Biochemist: The target is a HEPN domain protein from Thermoanaerobacterium, with this sequence: MKKIDIVKEWLDFSNKDFSSAKFLLNMHPAPYEIICYHCQQAAEKVLKAYLIYHDVEPLRTHDLRLLCKTCSNIDSDFDEISNLCSSLTVYGVQPRYPFEIEINESDVLKAINDAEHIINFTVKKIGYNTKDHQ

The starting design is a 93-residue minibinder: SVEEALEELEEILEEMQEMSVEELIEAVEEVMDEIVEELNPEQRKYVKVLRDLLKDYMKELAEVLADFEEAVKENIRDLMIVFIRLVRYVLAN

Computed backbone of the complex, before any changes:
Amino acid sequence: MKKIDIVKEWLDFSNKDFSSAKFLLNMHPAPYEIICYHCQQAAEKVLKAYLIYHDVEPLRTHDLRLLCKTCSNIDSDFDEISNLCSSLTVYGVQPRYPFEIEINESDVLKAINDAEHIINFTVKKIGYNTKDHQ
Amino acid sequence: SVEEALEELEEILEEMQEMSVEELIEAVEEVMDEIVEELNPEQRKYVKVLRDLLKDYMKELAEVLADFEEAVKENIRDLMIVFIRLVRYVLAN
């Protein structure tokens, strides 16, 4: 029972990060680095929610490749999103010490699409019924 | 000024290990509110939304991870660094 409440909280955190990324895209000029950070965080949180749902203590890591691999040990279908996780993981570097990569608009749009895909894929695996939120 | 408030926020983060989670949240929220109020309307538009999101997130994070005080503080630190970066981005553009 307490576990399912924790899973719901991590899913809500993931949705808040994803909504934040999409909202910031409306800025002119848009803060691409911050948007991509939120995309990585959304993916990180939904993968951690999946691990908690399956009674696996999530690693204290921002490395989406490691999180995705841990998920694939439970359900090998997660191999399908491994490349998406690899693409996003670079954006989760410690915010205080930003790495200096060039992030253009196409990178941002890809990050948003990848995060959305990871979220939708993972939520289906948890079996969370979104109709209860109407 | 906004710059003085950003420096205050950074000082809070340097001293956060000597604060409880509740004290840290209250302190950073007060400074975020000050920053939002001092920004002009165009700058404030996006920073206010992030502030409101972070306030809700910090409260839920503290409740969900109540037994993991250091992890909560580390997450709050990362959130404040993102907020500082957005404010500086807005001031520069």
């Amino acid at each position: 029972m307490k576990k399912i409440d924790i899973v719901k909280e991590w899913l809500d955190f993931s949705n808040k990060d994803f909504s934040s990324a999409k909202f910031l895209l409306n800025m002119h000029p848009a803060p691409y680095e911050i948007i991509c950070y939120h995309c990585q965080q959304a993916a990180e949180k939904v993968l951690k929610a999946y691990l908690i749902y399956h009674d696996v203590e999530p690693l204290r890591t921002h490395d989406l490749r490691l999180l995705c691999k841990t998920c694939s040990n439970i359900d090998s279908d997660f191999d399908e999103i491994s490349n998406l996780c690899s693409s996003l993981t670079v954006y989760g570097v410690q915010p205080r010490y930003p790495f200096e990569i060039e992030i253009n608009e196409s990178d941002v749009l890809k990050a948003i699409n990848d995060a959305e895909h990871i979220i939708n894929f993972t939520v289906k695996k948890i079996g969370y019924n979104t109709k209860d939120h109407q | 000024s906004v710059e003085e408030a950003l420096e205050e926020l950074e000082e809070i983060l340097e001293e956060m290990q000597e604060m409880s989670v509740e004290e840290l949240i209250e302190a950073v929220e007060e400074v975020m509110d000050e920053i939002v109020e001092e920004l002009n309307p165009e700058q404030r538009k996006y920073v206010k939304v992030l502030r409101d999101l972070l306030k809700d997130y910090m409260k839920e994070l503290a409740e969900v991870l109540a037994d993991f005080e250091e992890a909560v503080k580390e997450n709050i630190r990362d959130l404040m660094i993102v907020f500082i970066r957005l404010v500086r981005y807005v001031l520069a553009n």

Where do they meet?

Structural biologist: On a mostly helical surface. The binder's third helix runs past target Phe13 and Phe23, while its fourth covers target Met27, Ile34, Tyr37 and Pro95. Charged target residues, including Glu9, Lys16, Asp17 and Lys45, also line the site. Every structure and effect here is predicted, and none comes from measurement. Each mutant is compared with the template, the best design so far.

Biochemist: Any binding benefit from Leu54 to Tyr?

Structural biologist: Yes, a large predicted benefit. Leu54, in the third helix, has no stable contact with the target, whereas tyrosine lies against target His38 and hydrogen bonds to it. Its longer reach and hydroxyl probably suit that polar ring. Binder Tyr57 also gains a hydrogen bond to target Asp17, and binder Asp56 a salt bridge to target Lys16. This mutant becomes the template.

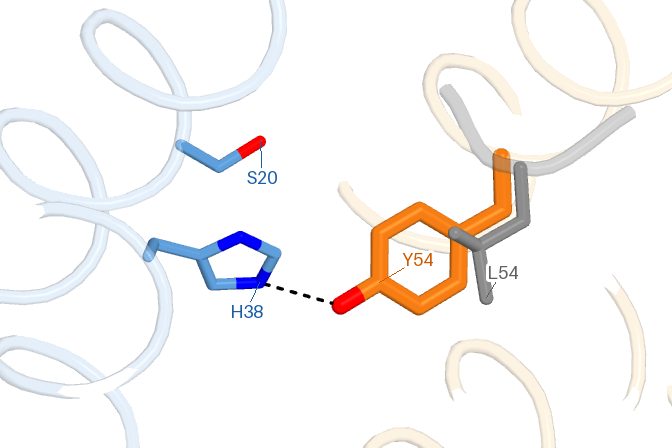
Leu54 to Tyr near target Ser20 and His38, with the old side chain gray, the new one orange and target residues blue. Each close-up shows one of several predicted models, with close polar atoms joined by dashes; the text goes by what most predictions agree on, which may be fewer bonds.

Biochemist: Does binding rise after Leu61 to Tyr?

Structural biologist: No, it stays about flat in the prediction. Leu61, also in the third helix, rests against target Phe13. Tyrosine gives that up and only grazes target Lys45. The contacts don't explain why the loss costs so little. The template keeps leucine.

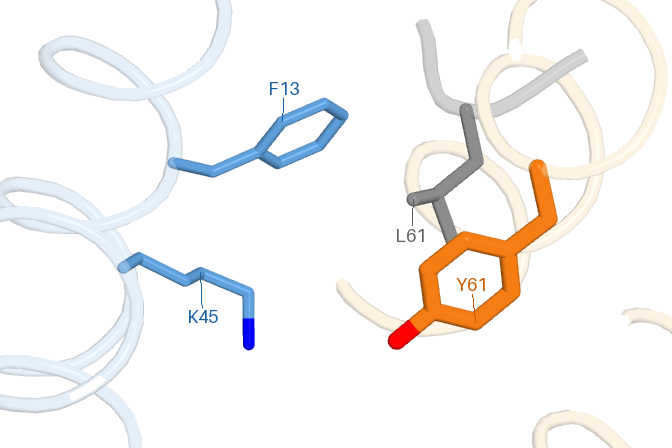
Leu61 to Tyr, with target Phe13 and Lys45.

Biochemist: Should I expect Val82 to Asn to boost binding?

Structural biologist: No, expect a steep decline. From the fourth helix, Val82 nestles against target Tyr37 and Pro95. Asparagine keeps only Tyr37, and binder Arg85 loses its hydrogen bond to the target's Pro95 backbone. A polar amide between those rings probably sheds water without finding a partner in return. Valine stays.

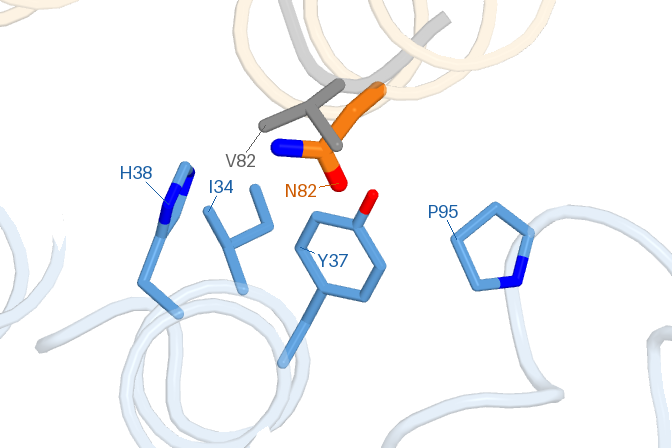
Val82 to Asn among target Ile34, Tyr37, His38 and Pro95.

Biochemist: Briefly: Asp56 to Leu and binding?

Structural biologist: No real effect is predicted. This third-helix position trades its salt bridge with target Lys16 for nonpolar contact with the same residue. Binder Leu53 also meets that lysine, while binder Glu60 loses its salt bridge to it. Lysine has both a charged tip and a hydrocarbon stem, so the exchange may be roughly even. The template is unchanged.

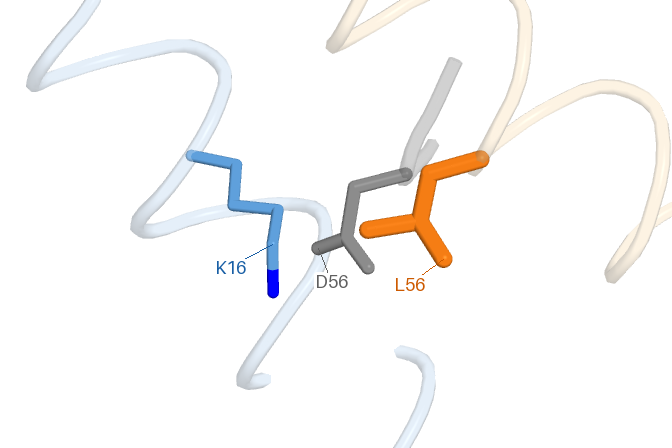
Asp56 to Leu beside target Lys16.

Biochemist: Would you keep the Asn75 to Glu mutant or drop it?

Structural biologist: Keep it; predicted binding improves greatly. Asn75, in the fourth helix, only brushes target Lys45. Glutamate is longer and negatively charged, and it forms a salt bridge with that lysine, which apparently outweighs being close to target Glu44. The template now carries Tyr54 and Glu75.

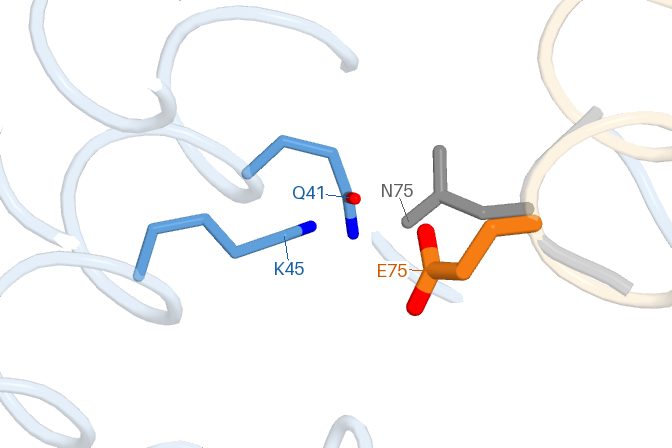
Asn75 to Glu, with target Gln41 and Lys45.

Biochemist: Any binding benefit from Leu79 to Lys?

Structural biologist: No benefit and no harm, as modelled. Leu79, in the fourth helix, has no lasting target contact. Lysine hydrogen bonds to target Tyr37 and Gln41, but brings its positive charge near target Lys45. Repulsion may cancel what the bonds offer, and the substitution isn't carried forward.

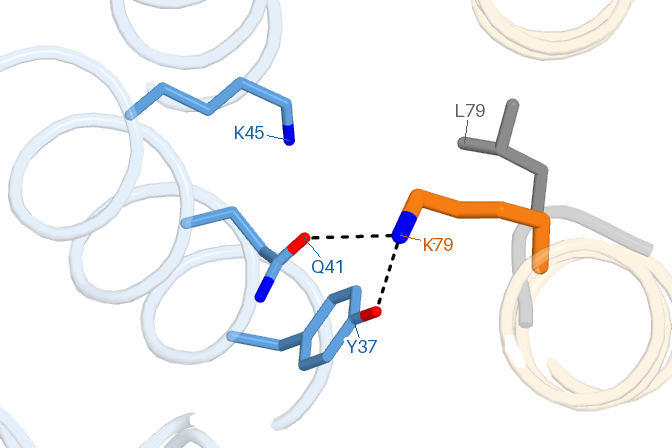
Leu79 to Lys near target Tyr37, Gln41 and Lys45.

Biochemist: Tell me whether binding rises after Asn93 to Ile.

Structural biologist: No, computed binding stays level. This is the binder's terminal residue, in a loop, and either side chain leans on target Pro29. A chain end is probably too exposed to profit from extra hydrophobicity. Asparagine remains.

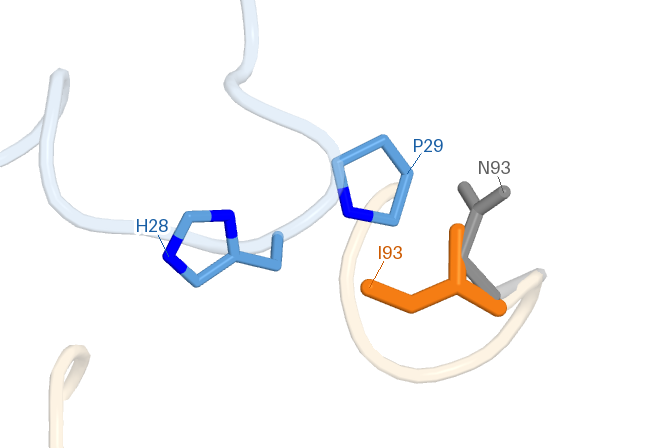
Asn93 to Ile beside target His28 and Pro29.

Biochemist: Should I expect a boost from Asp56 to Pro?

Structural biologist: No, expect little change. In this template Asp56 hardly reaches target Lys16, so there seems little to lose. Proline meets target Phe13, while binder Tyr46 loses its hold on target Asn26. Proline usually strains a helix, but no net penalty appears here. The template keeps aspartate.

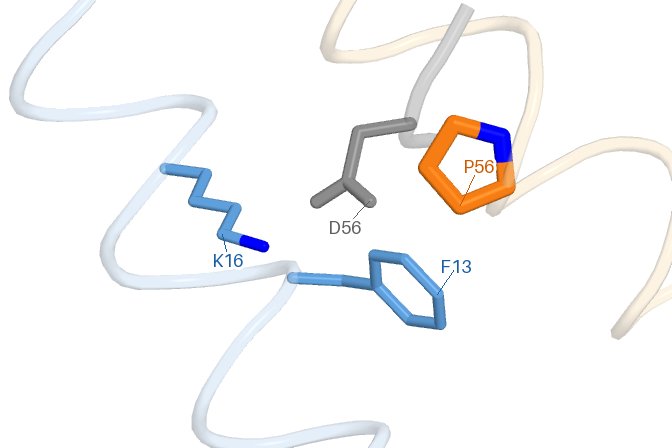
Asp56 to Pro, with target Phe13 and Lys16.

Biochemist: In brief, what does Tyr57 to Trp do to binding?

Structural biologist: Impairs it severely, by prediction. Tyr57, in the third helix, lies against target Phe13, Lys16 and Asp17 and hydrogen bonds to the aspartate. Tryptophan keeps those neighbours without the bond, and binder Leu50 and Leu53 lose contacts too. The missing hydroxyl may matter, and the bulkier ring may disturb how the helix sits. Tyrosine stays.

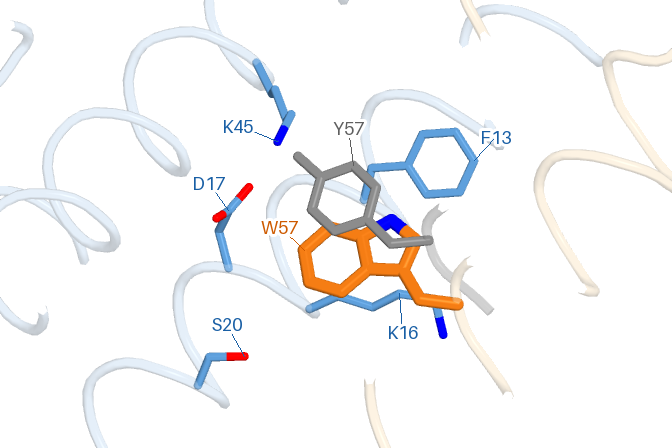
Tyr57 to Trp among target Phe13, Lys16, Asp17, Ser20 and Lys45.

Biochemist: Keep or drop Val64 to His?

Structural biologist: Drop it; predicted binding suffers. Val64, late in the third helix, touches target Glu9 and Phe13. Histidine hydrogen bonds to Glu9 and reaches target Met1, but leaves Phe13, and binder Tyr57 loses its bond to target Asp17. The new polar contact seems a poor exchange for those.

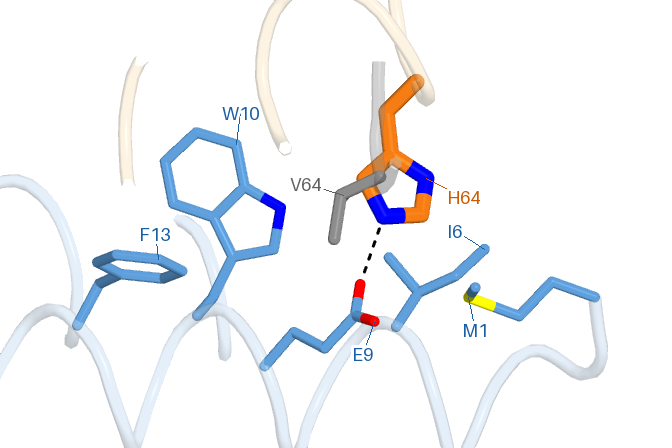
Val64 to His near target Met1, Ile6, Glu9, Trp10 and Phe13.

Biochemist: Any benefit from Leu61 to Tyr now that the template has Glu75?

Structural biologist: None. Here it's a predicted liability. Leucine's contact with target Phe13 goes again, and tyrosine merely skims target Trp10, Gln41 and Lys45. The same substitution is neutral without binder Glu75, so its cost seems to depend on the background, though the contacts don't show how. Leucine is retained.

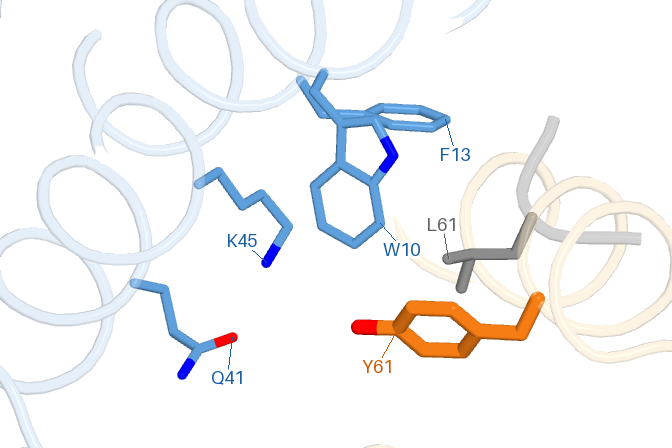
Leu61 to Tyr, with target Trp10, Phe13, Gln41 and Lys45.

Biochemist: Does binding go up after Arg77 to Ala?

Structural biologist: No, it's predicted to stay flat. Arg77, in the fourth helix, sits near the like charge of target Arg96. Alanine removes that pairing and makes no stable contact of its own. Any repulsion is probably mild, since long, flexible side chains can turn toward water. The template stands.

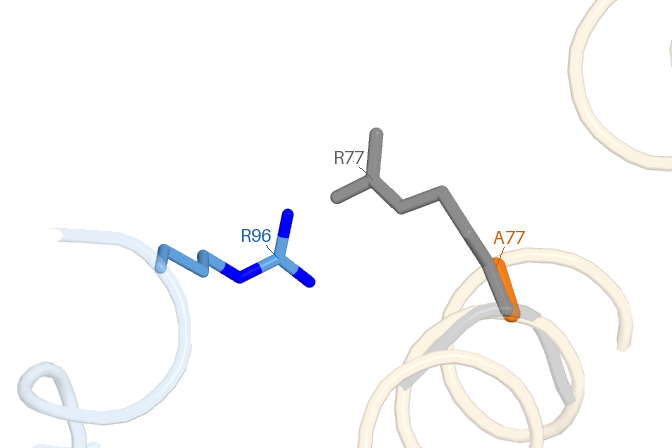
Arg77 to Ala beside target Arg96.

Biochemist: Is Leu86 to Phe likely to boost binding?

Structural biologist: No, expect about the same. From the fourth helix, Leu86 already covers a hydrophobic patch of target Leu24, Met27 and Ile34. Phenylalanine keeps these and adds target Pro31, while binder Tyr57 loses its bond to target Asp17. The patch seems content with either nonpolar side chain, and leucine stays.

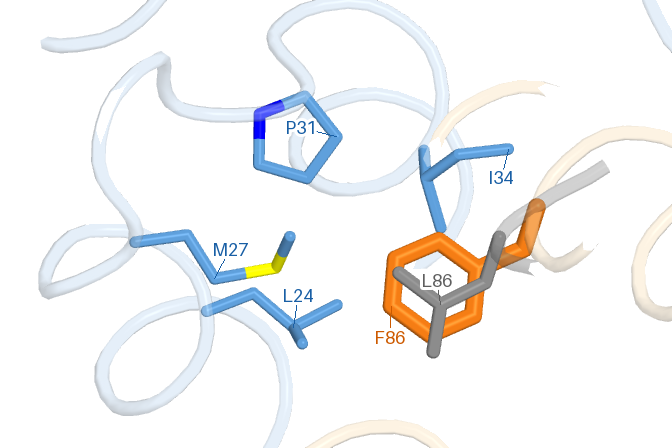
Leu86 to Phe among target Leu24, Met27, Pro31 and Ile34.

Biochemist: Briefly: Tyr46 to Ile and binding?

Structural biologist: Impairs it, in the model. Early in the third helix, Tyr46 spreads across target Phe23, Asn26 and Met27 and hydrogen bonds to the Asn26 backbone. Isoleucine holds only Met27. Hydrophobicity alone appears insufficient, as a short, branched side chain can't span what the ring does. The template keeps tyrosine.

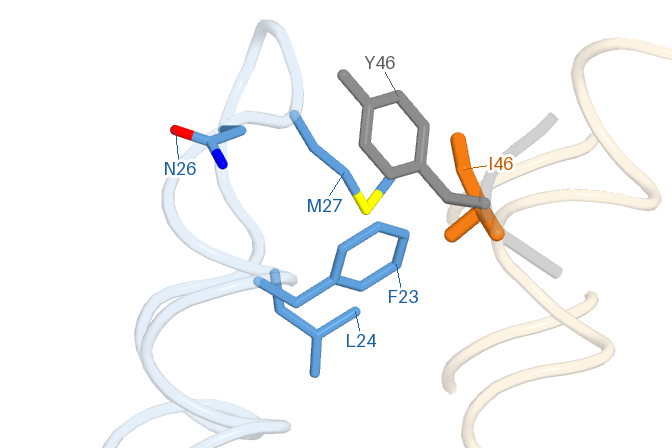
Tyr46 to Ile near target Phe23, Leu24, Asn26 and Met27.

Biochemist: Would you keep the Val64 to Ala mutant?

Structural biologist: Drop it; computed binding weakens. Alanine still touches target Glu9 but falls short of target Phe13. Histidine loses that same contact, which suggests that valine's worth lies in putting nonpolar bulk against the ring.

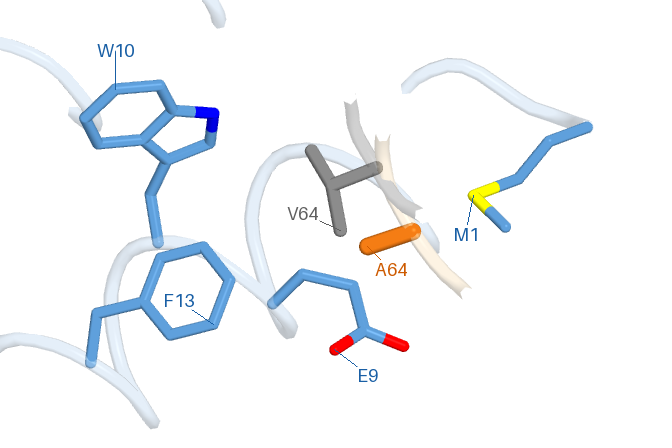
Val64 to Ala, with target Met1, Glu9, Trp10 and Phe13.

Biochemist: Any binding benefit from Leu61 to Phe?

Structural biologist: None. It's a modelled liability. Phenylalanine loses leucine's contact with target Phe13 and finds no lasting replacement. Since tyrosine also does worse on this template, the trouble is probably the rigid ring's fit more than a hydroxyl. Leucine remains.

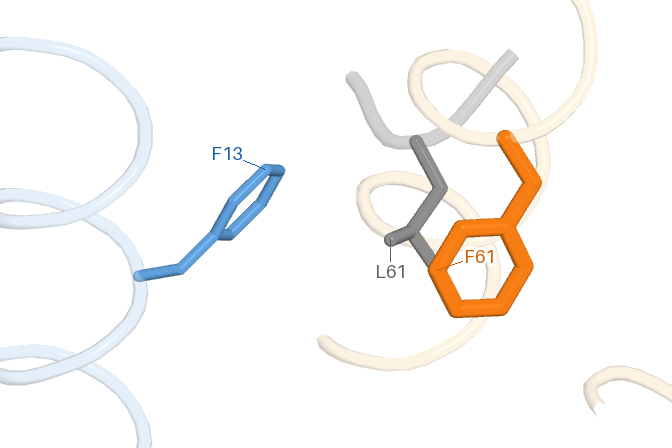
Leu61 to Phe beside target Phe13.

Biochemist: Tell me whether binding rises after Tyr46 to Arg.

Structural biologist: No, it's predicted to fall sharply. Like isoleucine, arginine keeps target Met27 but loses target Phe23 and Asn26, including the backbone hydrogen bond. Placing a charge by this largely nonpolar patch may explain the heavier penalty. Tyrosine stays.

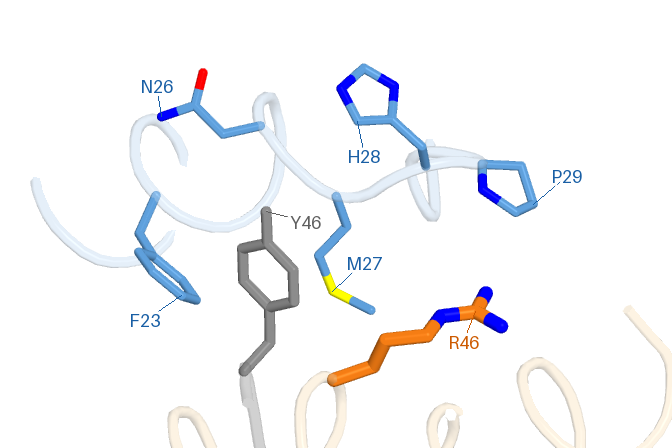
Tyr46 to Arg near target Phe23, Asn26, Met27, His28 and Pro29.

Biochemist: Should I expect Glu60 to Phe to boost binding?

Structural biologist: Yes, a boost is predicted. Glu60, in the third helix, touches target Phe13 and forms a salt bridge with target Lys16, but lies near the target's acidic Glu9 and Asp12. Phenylalanine settles against target Glu9, Trp10 and Phe13. Relief from repulsion and added aromatic contact probably outweigh the lost bridge. This mutant becomes the template.

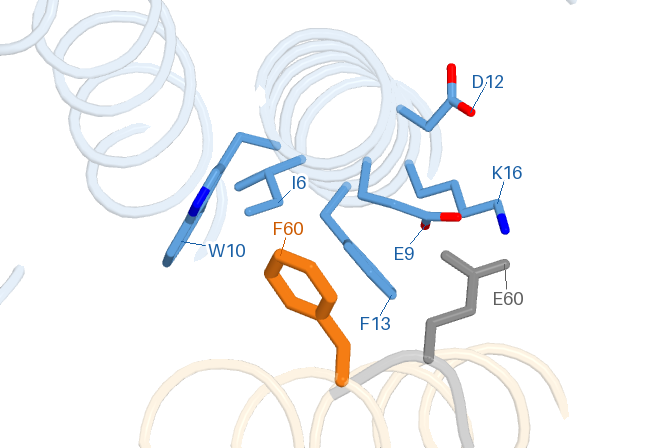
Glu60 to Phe among target Ile6, Glu9, Trp10, Asp12, Phe13 and Lys16.

Biochemist: Which design ranks best overall?

Structural biologist: The one combining Leu54 to Tyr, Asn75 to Glu and Glu60 to Phe. Its predicted binding is far better than the starting design's, and its interface is modelled with confidence. Its sequence is: SVEEALEELEEILEEMQEMSVEELIEAVEEVMDEIVEELNPEQRKYVKVLRDLYKDYMKFLAEVLADFEEAVKEEIRDLMIVFIRLVRYVLAN

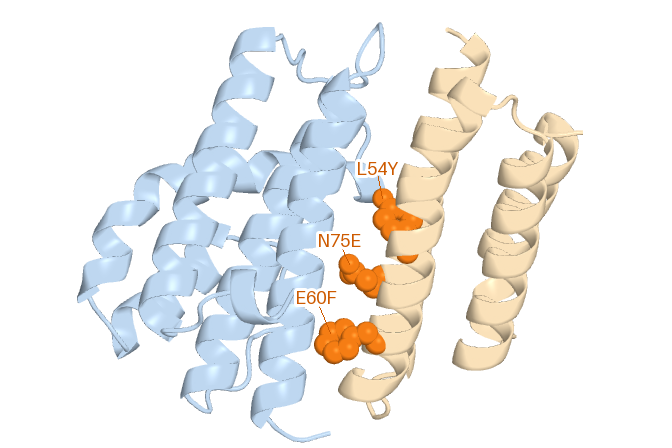
The whole final complex, with the target pale blue, the binder pale orange and the side chains that differ from the start as orange spheres.

Biochemist: Do the earlier contacts persist in it?

Structural biologist: Many do, including binder Tyr54's bond to target His38, but others shift. Binder Glu75 now hydrogen bonds to target His62 in place of pairing with target Lys45. On the binder, Tyr46 and Tyr57 stay against the target without their hydrogen bonds, and Leu61 and Val64 no longer make steady contact, so explanations resting on a single interaction deserve caution.

Biochemist: So what does this target want from a binder?

Structural biologist: The predictions favor well-placed rings along the binder's third helix: tyrosine at 46 across target Phe23 and Met27, tyrosine at 54 for target His38, and tyrosine at 57 with phenylalanine at 60 against target Trp10 and Phe13. On the fourth helix they favor glutamate at 75 near target Lys45 and His62, valine at 82 against target Tyr37 and Pro95, and leucine or phenylalanine at 86. Binder Arg85 and Tyr89 hydrogen bond to the target's backbone, though no mutant tests them.

They disfavor a polar amide at 82, losing the ring at 46, especially for a charge, and enlarging the ring at 57. Leucine is safer than an aromatic at 61, and valine does better than alanine or histidine at 64. The substitutions at 56, 77, 79 and 93 make little predicted difference. Throughout, a new contact seems to help only when its shape and charge suit the neighbouring residues as well.